The target is a CENP-V/GFA domain-containing protein from Pseudomonadota.

Target sequence: MNIPFSGGCACGSVRYTVVREPIAMINCHCRDCQLSSGAPFASGIIVKTADLEIMGTPKTYAVRASSGGLTTRSFCPDCGTPLFTQSEAYSQVTSIRFPSLDDISDFKPTLDIYTASGQKWVCLDQTIPHFPQSPQQPNERDA

Starting binder sequence: GEEEFRREFRRQLFDFLDNDSDFAEFLAEVRGDPKRLRLFQEFLAEIFAELQGNRDDDDRRRRR

Predicted structure:
């Protein structure tokens, strides 16, 4: 992937540039991801929020995650293209919806999560690690 | 032990996320160490699920 990289919505009203390497590229198969993306899974690029420069004004819609924290979905108000997701729990990072990339050939996911919720007709790349659900084994200690 | 290592890695990861610094060396160390790579993947899964507004855990309800 060339740095910086850029993308935007289908109509061009909202664009962005990322000035450093992404943190990760992930597929999420959970039901919320299927609904919010309109696809069998959501594919996203995690970047530091400080590395993301946005031109134009996306529209937002907030939902509440199971943690109780607010998750904000950003999309183009003119064409509807889904662009970003952010959470108040991890404001340091932003997820970019993969299809908004100008050069989509650089998307190479390294992790599949919530695969137990995935559509059974979706074939996983067996060379990529996956978590059926949450990966935290002794997360009970966090109580 | 393992728990101390996990806690230290989490601290390093969130220090990186909270600061505006170049992390190329951090990522290289992660890729070169299977224990760090696994922890990185676990924390990424937690972070990404939260970024997506995941509610499947709540419906599954462990067992609350």
């Amino acid at each position: 992937m060339n740095i910086p990289f850029s993308g935007g919505c289908a109509c061009g009203s909202v664009r962005y540039t990322v000035v450093r390497e992404p943190i990760a590229m992930i597929n999420c198969h959970c039901r919320d991801c299927q609904l919010s993306s309109g696809a069998p899974f959501a594919s996203g690029i995690i970047v530091k929020t400080a590395d993301l420069e946005i031109m134009g004004t996306p529209k937002t819609y907030a939902v509440r995650a199971s943690s109780g924290g607010l998750t904000t979905r950003s999309f183009c108000p003119d064409c509807g293209t889904p662009l970003f997701t952010q959470s108040e729990a991890y404001s340091q990072v932003t997820s970019i919806r993969f299809p908004s990339l100008d050069d989509i050939s650089d998307f190479k996911p390294t992790l599949d999560i919530y695969t137990a919720s995935g559509q059974k007709w979706v074939c996983l790349d067996q060379t990529i690690p996956h978590f059926p659900q949450s990966p935290q084994q002794p997360n009970e200690r966090d109580a | 032990g393992e728990e101390e290592f996990r806690r230290e890695f989490r601290r390093q990861l969130f220090d990186f996320l909270d600061n505006d610094s170049d992390f190329a060396e951090f990522l290289a160390e992660v890729r070169g160490d299977p224990k760090r790579l696994r922890l990185f993947q676990e924390f990424l899964a937690e972070i990404f699920a939260e970024l997506q507004g995941n509610r499947d855990d709540d419906d599954r309800r462990r067992r609350r």

Nothing here was tested at the bench: all structures and all effects on binding are computational predictions.

The first mutant changes binder Asp59 to Glu and is predicted to be neutral. Asp59, in helix 4, has no lasting contact with the target, and the longer glutamate keeps the same charge while only grazing target Gln133. The starting design remains the reference.

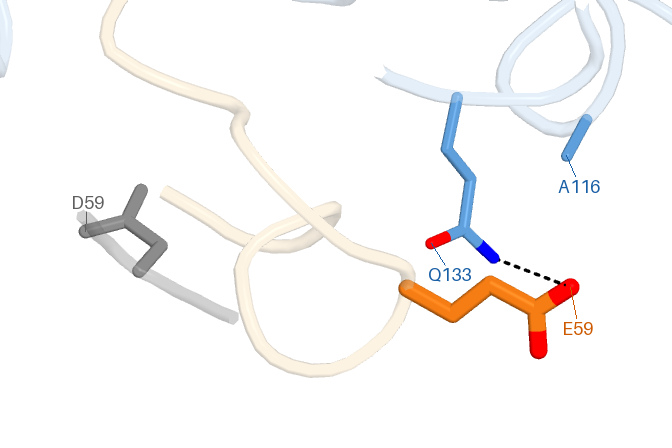
Asp59 to Glu near target Ala116 and Gln133, with the old binder overlaid on the new pose, the old side chain in gray, the new one in orange and target residues in blue. Here and below, any dashes link polar atoms that lie close in one sampled model; some don't hold up in repeat predictions, and the text doesn't count them.

Mutating Asp20 to Gly, Phe48 to Leu and Asn54 to Tyr together is expected to reduce affinity sharply. Phe48, in helix 3, rests against target Ile26, Cys28, Gly44, Ile46 and Ile113, whereas the smaller leucine retains only Ile26 and Ile113. Tyr54 lies against target Cys30 and Asp32 but lacks the hydrogen bonds that tied this loop to target Ser66. Gly20 gives up faint contacts with target Arg20 and Lys48, and the binder shifts as a whole. An underfilled hydrophobic site and a loosened loop are both plausible causes, and the reference is unchanged.

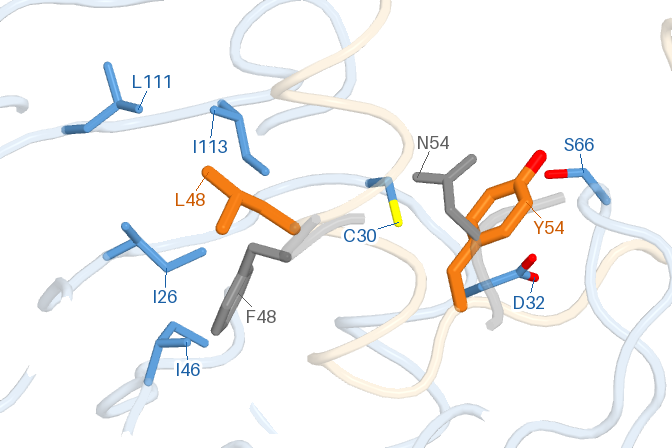
Phe48 to Leu and Asn54 to Tyr, with target Ile26, Cys30, Asp32, Ser66 and Ile113.

The combination of Asp20 to Glu and Asp56 to Asn is predicted to be neutral and is not retained. Asn56, in helix 4, removes a negative charge close to target Asp32 and hydrogen bonds to target Ser66, but binder Asn54 loses a bond to that same serine, so gain and loss may cancel. Glu20, in a loop, only brushes target Lys48.

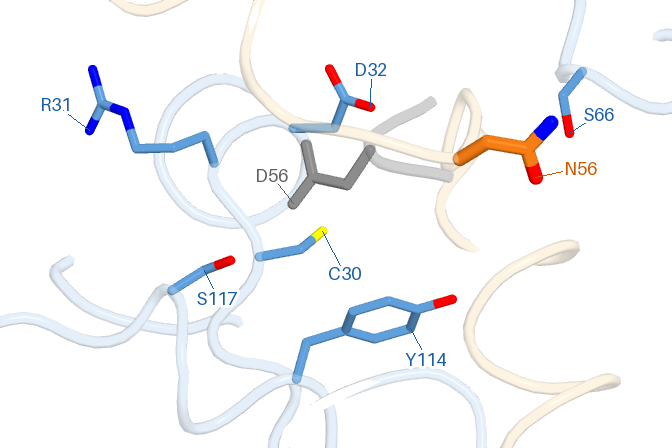
Asp56 to Asn, with target Cys30, Asp32 and Ser66.

Ala45 to Gly is predicted to stabilize the complex, and this mutant becomes the reference. The alanine, in helix 3, sits against target Ile113, Phe131 and Pro135, while glycine makes only light contact with Ile26, Leu111, Ile113 and Pro135. Elsewhere, binder Asp20 gains a salt bridge to target Lys48, and binder Glu46 loses its hydrogen bond to target Tyr90. Glycine normally costs helix stability, so the benefit suggests that removing the methyl group lets the helix settle more comfortably on this surface.

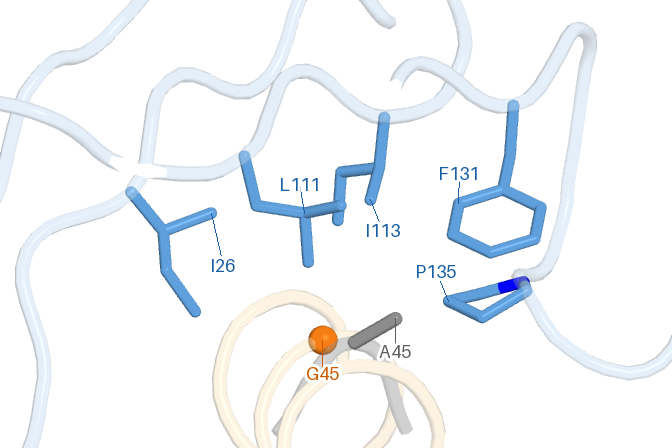
Ala45 to Gly, with target Ile26, Leu111, Ile113, Phe131 and Pro135.

With Ile47 to Arg, the design is expected to be a much weaker binder, and the mutation is discarded. Ile47, in helix 3, lies against the ring of target Tyr90. The arginine mutant cannot be placed reliably on the target, so its contacts are unknown. A long, charged side chain is probably a poor substitute for a compact hydrophobic one at this aromatic contact.

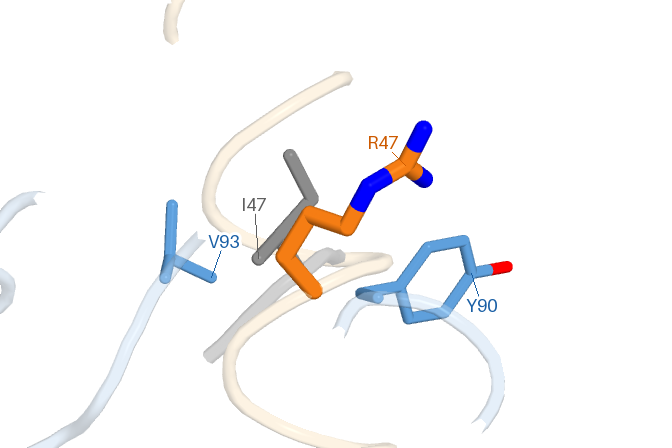
Ile47 to Arg, with target Tyr90 and Val93.

A mutant carrying Leu39 to Ala, Gln52 to Met and Asn54 to Val is predicted to be deleterious and is set aside. Gln52, in helix 3, hydrogen bonds to target Thr85 and Ser95; methionine fits against Cys33 and Thr85 but makes neither bond. Val54 stays against target Cys30 and Tyr114 and keeps the backbone pairing with Ser66, while losing a further bond to Ser66 and the one to Tyr114. Position 39 is off the interface with either residue. The lost polar contacts are a likely cost, though no mutation is isolated here.

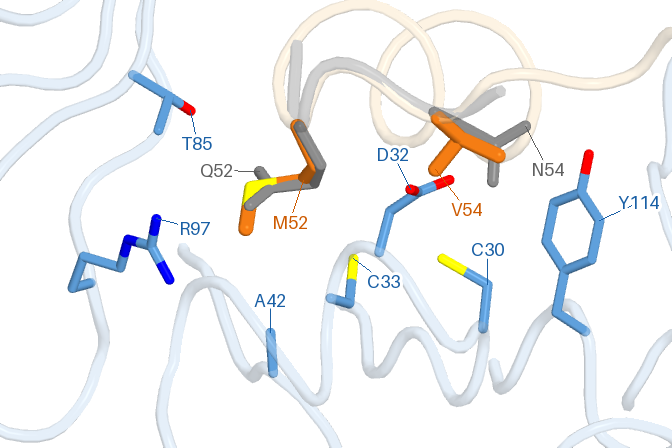
Asn54 to Val and Gln52 to Met, with target Cys30, Cys33, Thr85 and Tyr114.

Arg38 to Met is predicted to be neutral. In the reference, this helix 3 arginine does not engage the target consistently, and neither does the methionine, so the lost charge appears to matter little. Arg38 stays.

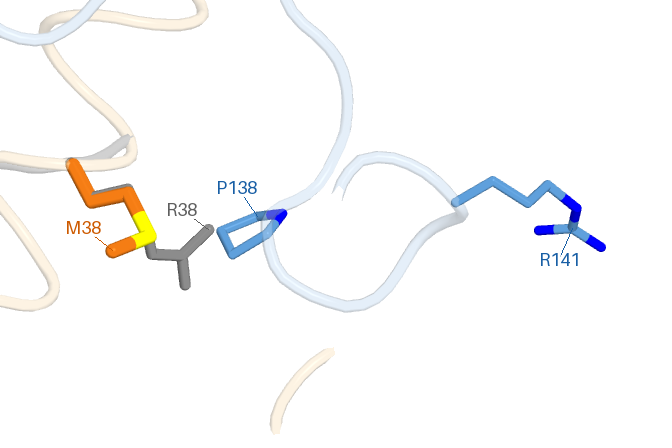
Arg38 to Met, with target Pro138 and Arg141.

Together, Leu27 to Phe, Asn54 to Val and Asp59 to Glu are expected to enhance affinity, and all three enter the reference. Val54 again gives up the hydrogen bond to target Tyr114, but here it preserves the backbone bonds to Ser66 as well as its nonpolar contact with Cys30 and Tyr114. Phe27, in helix 2, drops the leucine's contact with target Glu21, and Glu59 stays clear of the target. Nearby, binder Ser21 gains a backbone hydrogen bond to target Lys48 as the Asp20 salt bridge is lost. No single mutation can be credited, but since valine is tolerated here, suspicion in the earlier Val54 mutant shifts toward Met52 or Ala39.

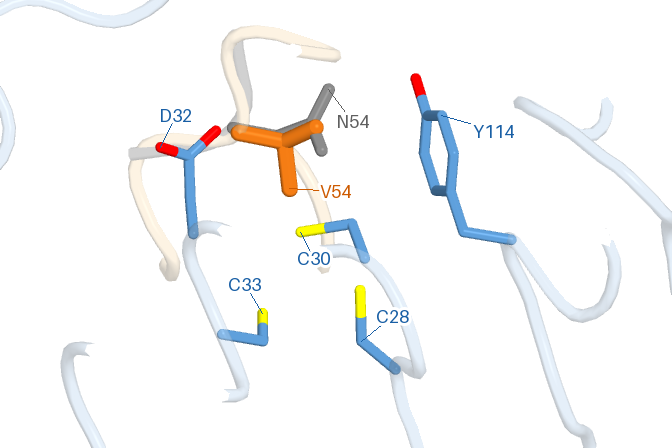
Asn54 to Val, with target Cys28, Cys30, Asp32, Cys33 and Tyr114.

Leu51 to Ser is predicted to destabilize the complex severely and is rejected. Leu51, in helix 3, nestles among target Ile46, Gln86, Ser87, Val93 and Ser95, and its backbone hydrogen bonds to Thr85. With serine, the binder adopts a different pose, in which residue 51 makes only a backbone hydrogen bond to target Asp32. The leucine seems to be an anchor that a small polar side chain cannot replace.

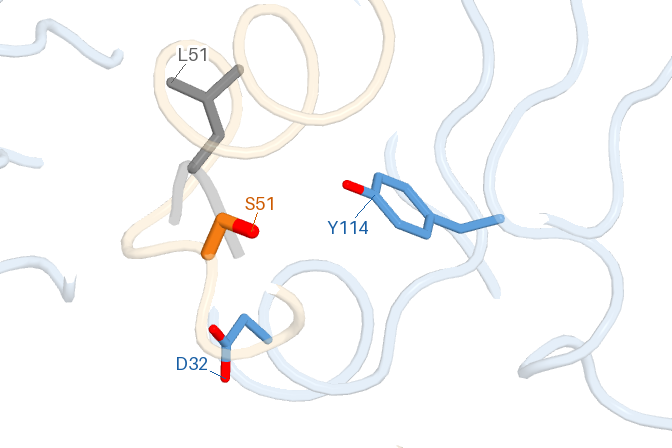
Leu51 to Ser, with target Asp32 and Tyr114 and the old binder overlaid on the new pose.

Changing Arg64 to Ala is expected to hurt considerably, so the reference keeps its arginine. Neither residue at the binder's C terminus holds a persistent contact with the target. Far from the mutation, binder Ser21 loses its bond to target Lys48 and binder Leu44 leaves target Ile46, but the contacts do not explain so large an effect.

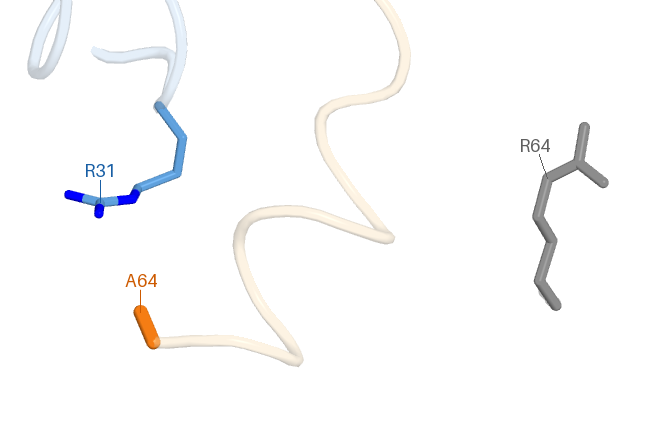
Arg64 to Ala, with target Arg31 and the old binder overlaid on the new pose.

The triple mutant Leu17 to Val, Phe48 to Lys and Arg60 to Thr is predicted to be strongly deleterious and is dropped. No dependable pose emerges for it. In the reference, Leu17 of helix 1 only skims target Ile23, Lys48, Gln92 and Val93, and Arg60 of helix 4 has no regular partner, whereas Phe48 covers target Ile26, Cys28, Gly44, Ile46 and Ser95. Placing a charge on that largely nonpolar patch is the likeliest cause.

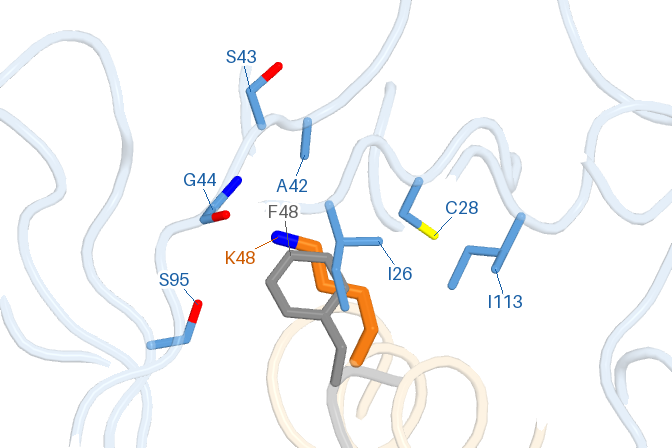
Phe48 to Lys, with target Ile26, Cys28, Gly44, Ser95 and Ile113.

Combining Phe14 to Trp, Asp22 to Ala and Gln41 to Ala is expected to give a far weaker binder, and the reference stands. The local changes look mild. Trp14, in helix 1, meets target Tyr90 as the phenylalanine did, Ala22 loses a slight loop contact with target Arg20, and Ala41, in helix 3, settles against target Leu111 and Phe131. However, binder Phe40 and Leu44 come away from target Ile23 and Ile46, respectively. Helix 3 may be less well seated, although which mutation is responsible is unclear.

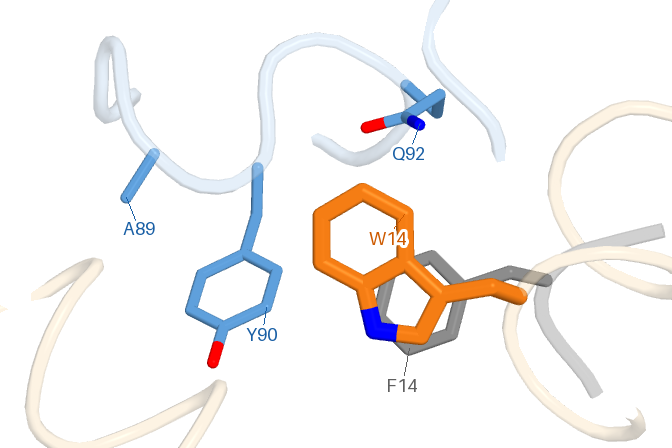
Phe14 to Trp, with target Ala89, Tyr90 and Gln92.

Leu17 to Ile with Arg55 to Asn is expected to reduce affinity, and neither is kept. Ile17 makes firmer contact with target Gln92 and Val93 than leucine does. Asn55 preserves the loop's backbone hydrogen bond to target Asp32 but loses the arginine's packing against Asp32 and Ala65, and binder Asp58 now lies close to Asp32. Removing a positive charge beside this acidic residue while another acid approaches could account for the result.

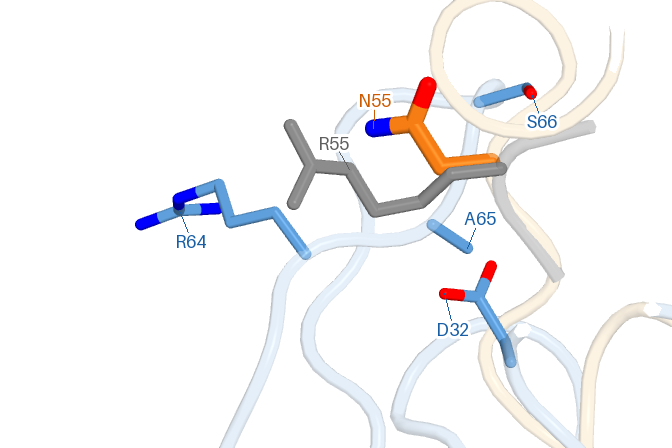
Arg55 to Asn, with target Asp32, Arg64, Ala65 and Ser66.

Three helix 3 mutations, Phe40 to Tyr, Phe48 to His and Leu51 to Gln, are together predicted to destabilize the complex greatly and are not adopted. Tyr40 trades packing against target Ile23 for a hydrogen bond to its backbone. His48 touches only target Cys28 and Ile113, and Gln51 exchanges the leucine's broad contacts for a hydrogen bond to the backbone of target Val93. The new bonds apparently fail to repay the lost hydrophobic burial.

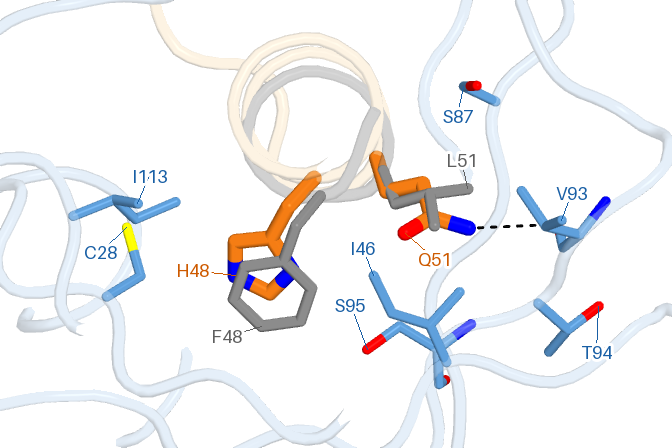
Leu51 to Gln and Phe48 to His, with target Cys28, Ile46, Ser87, Val93, Ser95 and Ile113.

In helix 1, Arg6 to Lys, Phe14 to Glu and Leu17 to Phe are jointly expected to hurt a great deal, leaving the reference as it is. Lys6 loses the arginine's contact with target Gln136, and Glu14 abandons target Tyr90. Phe17 presses more closely on target Ile23, Gln92 and Val93, but binder Phe40 and Leu44 both lose Ile23. The missing ring beside Tyr90 and crowding by Phe17 may each contribute.

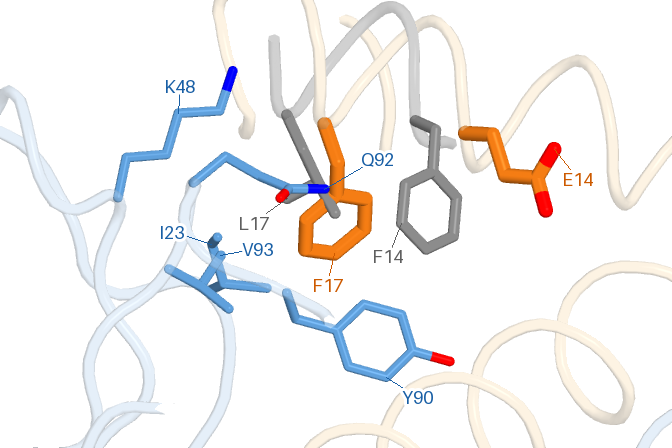
Leu17 to Phe and Phe14 to Glu, with target Ile23, Tyr90, Gln92 and Val93.

The pair Asn19 to Gly and Glu46 to Ala is predicted to be beneficial, and this mutant becomes the reference. Gly19 keeps the loop's backbone hydrogen bond to target Lys48. Ala46, in helix 3, still touches target Gln136, though without the glutamate's hydrogen bond. Binder Ser21 releases target Lys48, while binder Asp20 and Asp22 engage target Arg20 through a backbone hydrogen bond and a salt bridge, respectively. Glycine may free the loop to reach Arg20, and alanine favors helix formation, but their contributions cannot be separated.

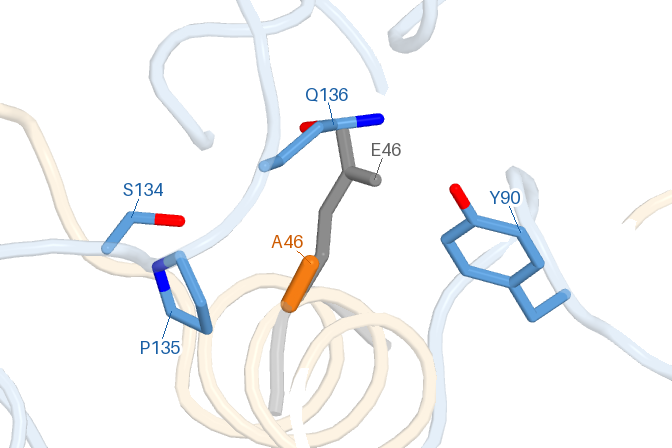
Glu46 to Ala, with target Tyr90, Ser134, Pro135 and Gln136.

Introducing Leu17 to Phe, Phe43 to His and Phe48 to Leu is expected to reduce affinity drastically, and the mutant is discarded. Its position on the target is too uncertain for contacts to be assigned. In the reference, Phe43 of helix 3 lies against target Glu140, and Phe48 fills the site around target Ile26 and Ile46. Phe17 and Leu48 each appeared in an earlier, strongly disfavored mutant, so excess bulk at 17 and too little at 48 are both suspects.

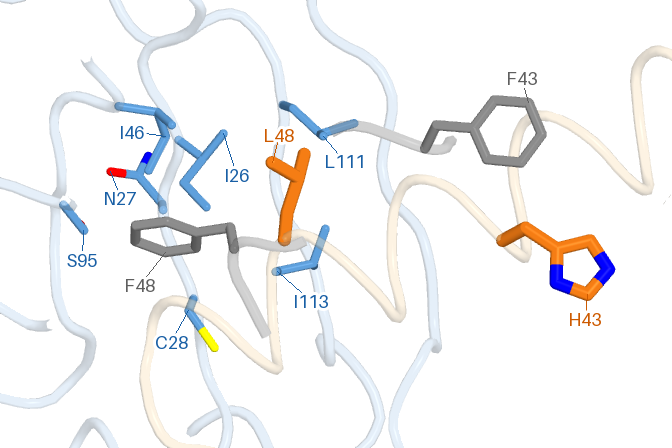
Phe48 to Leu and Phe43 to His, with target Ile26, Cys28, Ile46 and Ser95.

Phe16 to Tyr with Asp22 to Thr is predicted to be neutral and is not carried forward. Tyr16, in helix 1, reproduces the phenylalanine's contacts with target Ile23 and Lys48, including the backbone hydrogen bond to Lys48. Thr22 forfeits the salt bridge to target Arg20, which suggests that this ion pair is dispensable.

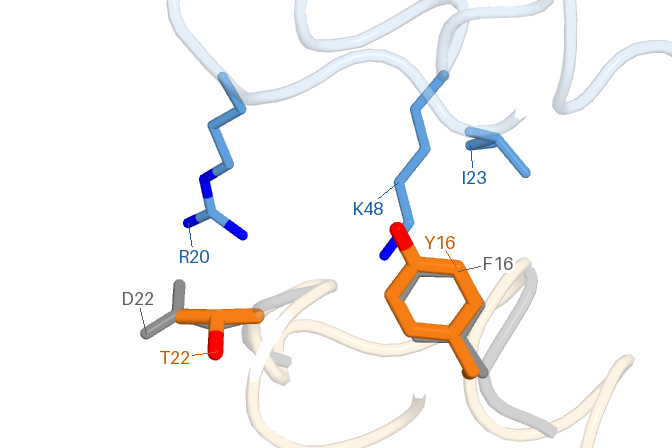
Phe16 to Tyr and Asp22 to Thr, with target Arg20, Ile23 and Lys48.

With Gln41 to Phe and Arg62 to Lys, the design is expected to be a weaker binder, and the reference is retained. Phe41 keeps the glutamine's contact with target Leu111 and also reaches Pro129, while Lys62, in helix 4, loses a marginal contact with target Asp32. These changes offer no clear explanation, but added hydrophobic contact evidently does not ensure a better prediction.

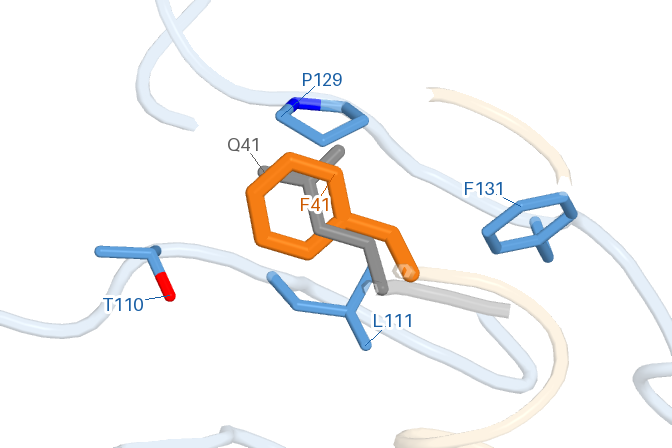
Gln41 to Phe, with target Thr110, Leu111, Pro129 and Phe131.

The best design overall is the reference carrying Asn19 to Gly, Leu27 to Phe, Ala45 to Gly, Glu46 to Ala, Asn54 to Val and Asp59 to Glu. It is expected to be a much stronger binder than the starting design, and its interface is modelled with confidence.

Final binder sequence: GEEEFRREFRRQLFDFLDGDSDFAEFFAEVRGDPKRLRLFQEFLGAIFAELQGVRDDDERRRRR

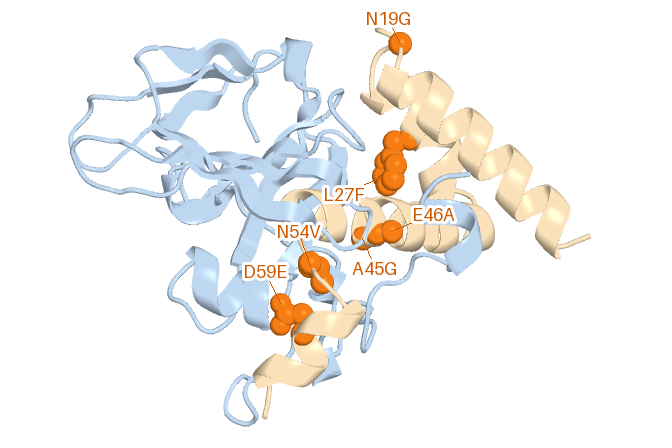
The final complex, with the target in pale blue, the binder in pale orange and side chains that differ from the start as orange spheres.

The predictions favor an interface carried by hydrophobic side chains on binder helix 3. These are a leucine at 51 between target Ile46 and Val93, a compact nonpolar residue at 47 against target Tyr90, and a phenylalanine at 48 over target Ile26, Cys28 and Ile46, although 48 was only varied alongside other positions. Binder Phe40 and Leu44 extend this surface to target Ile23, helped by an aromatic residue at 16, while Phe14 flanks target Tyr90. At position 45, facing target Ile113 and Pro135, glycine is preferred to alanine.

Around this core, the favored design keeps a glutamine at 52 to hydrogen bond with target Thr85 and Ser95, the backbone of 54 paired with target Ser66, and an arginine at 55 beside target Asp32. Glycine at 19, alanine at 46 and valine at 54 are favored as parts of combinations, while the substitutions tried at 38 and 59 make little difference alone. The predictions argue against polar or charged residues at 47, 48 and 51 and, less certainly, against a smaller residue at 48, bulkier ones at 17, 41 and 54, and an acid at 14. They also favor keeping Arg64, for reasons the contacts do not reveal.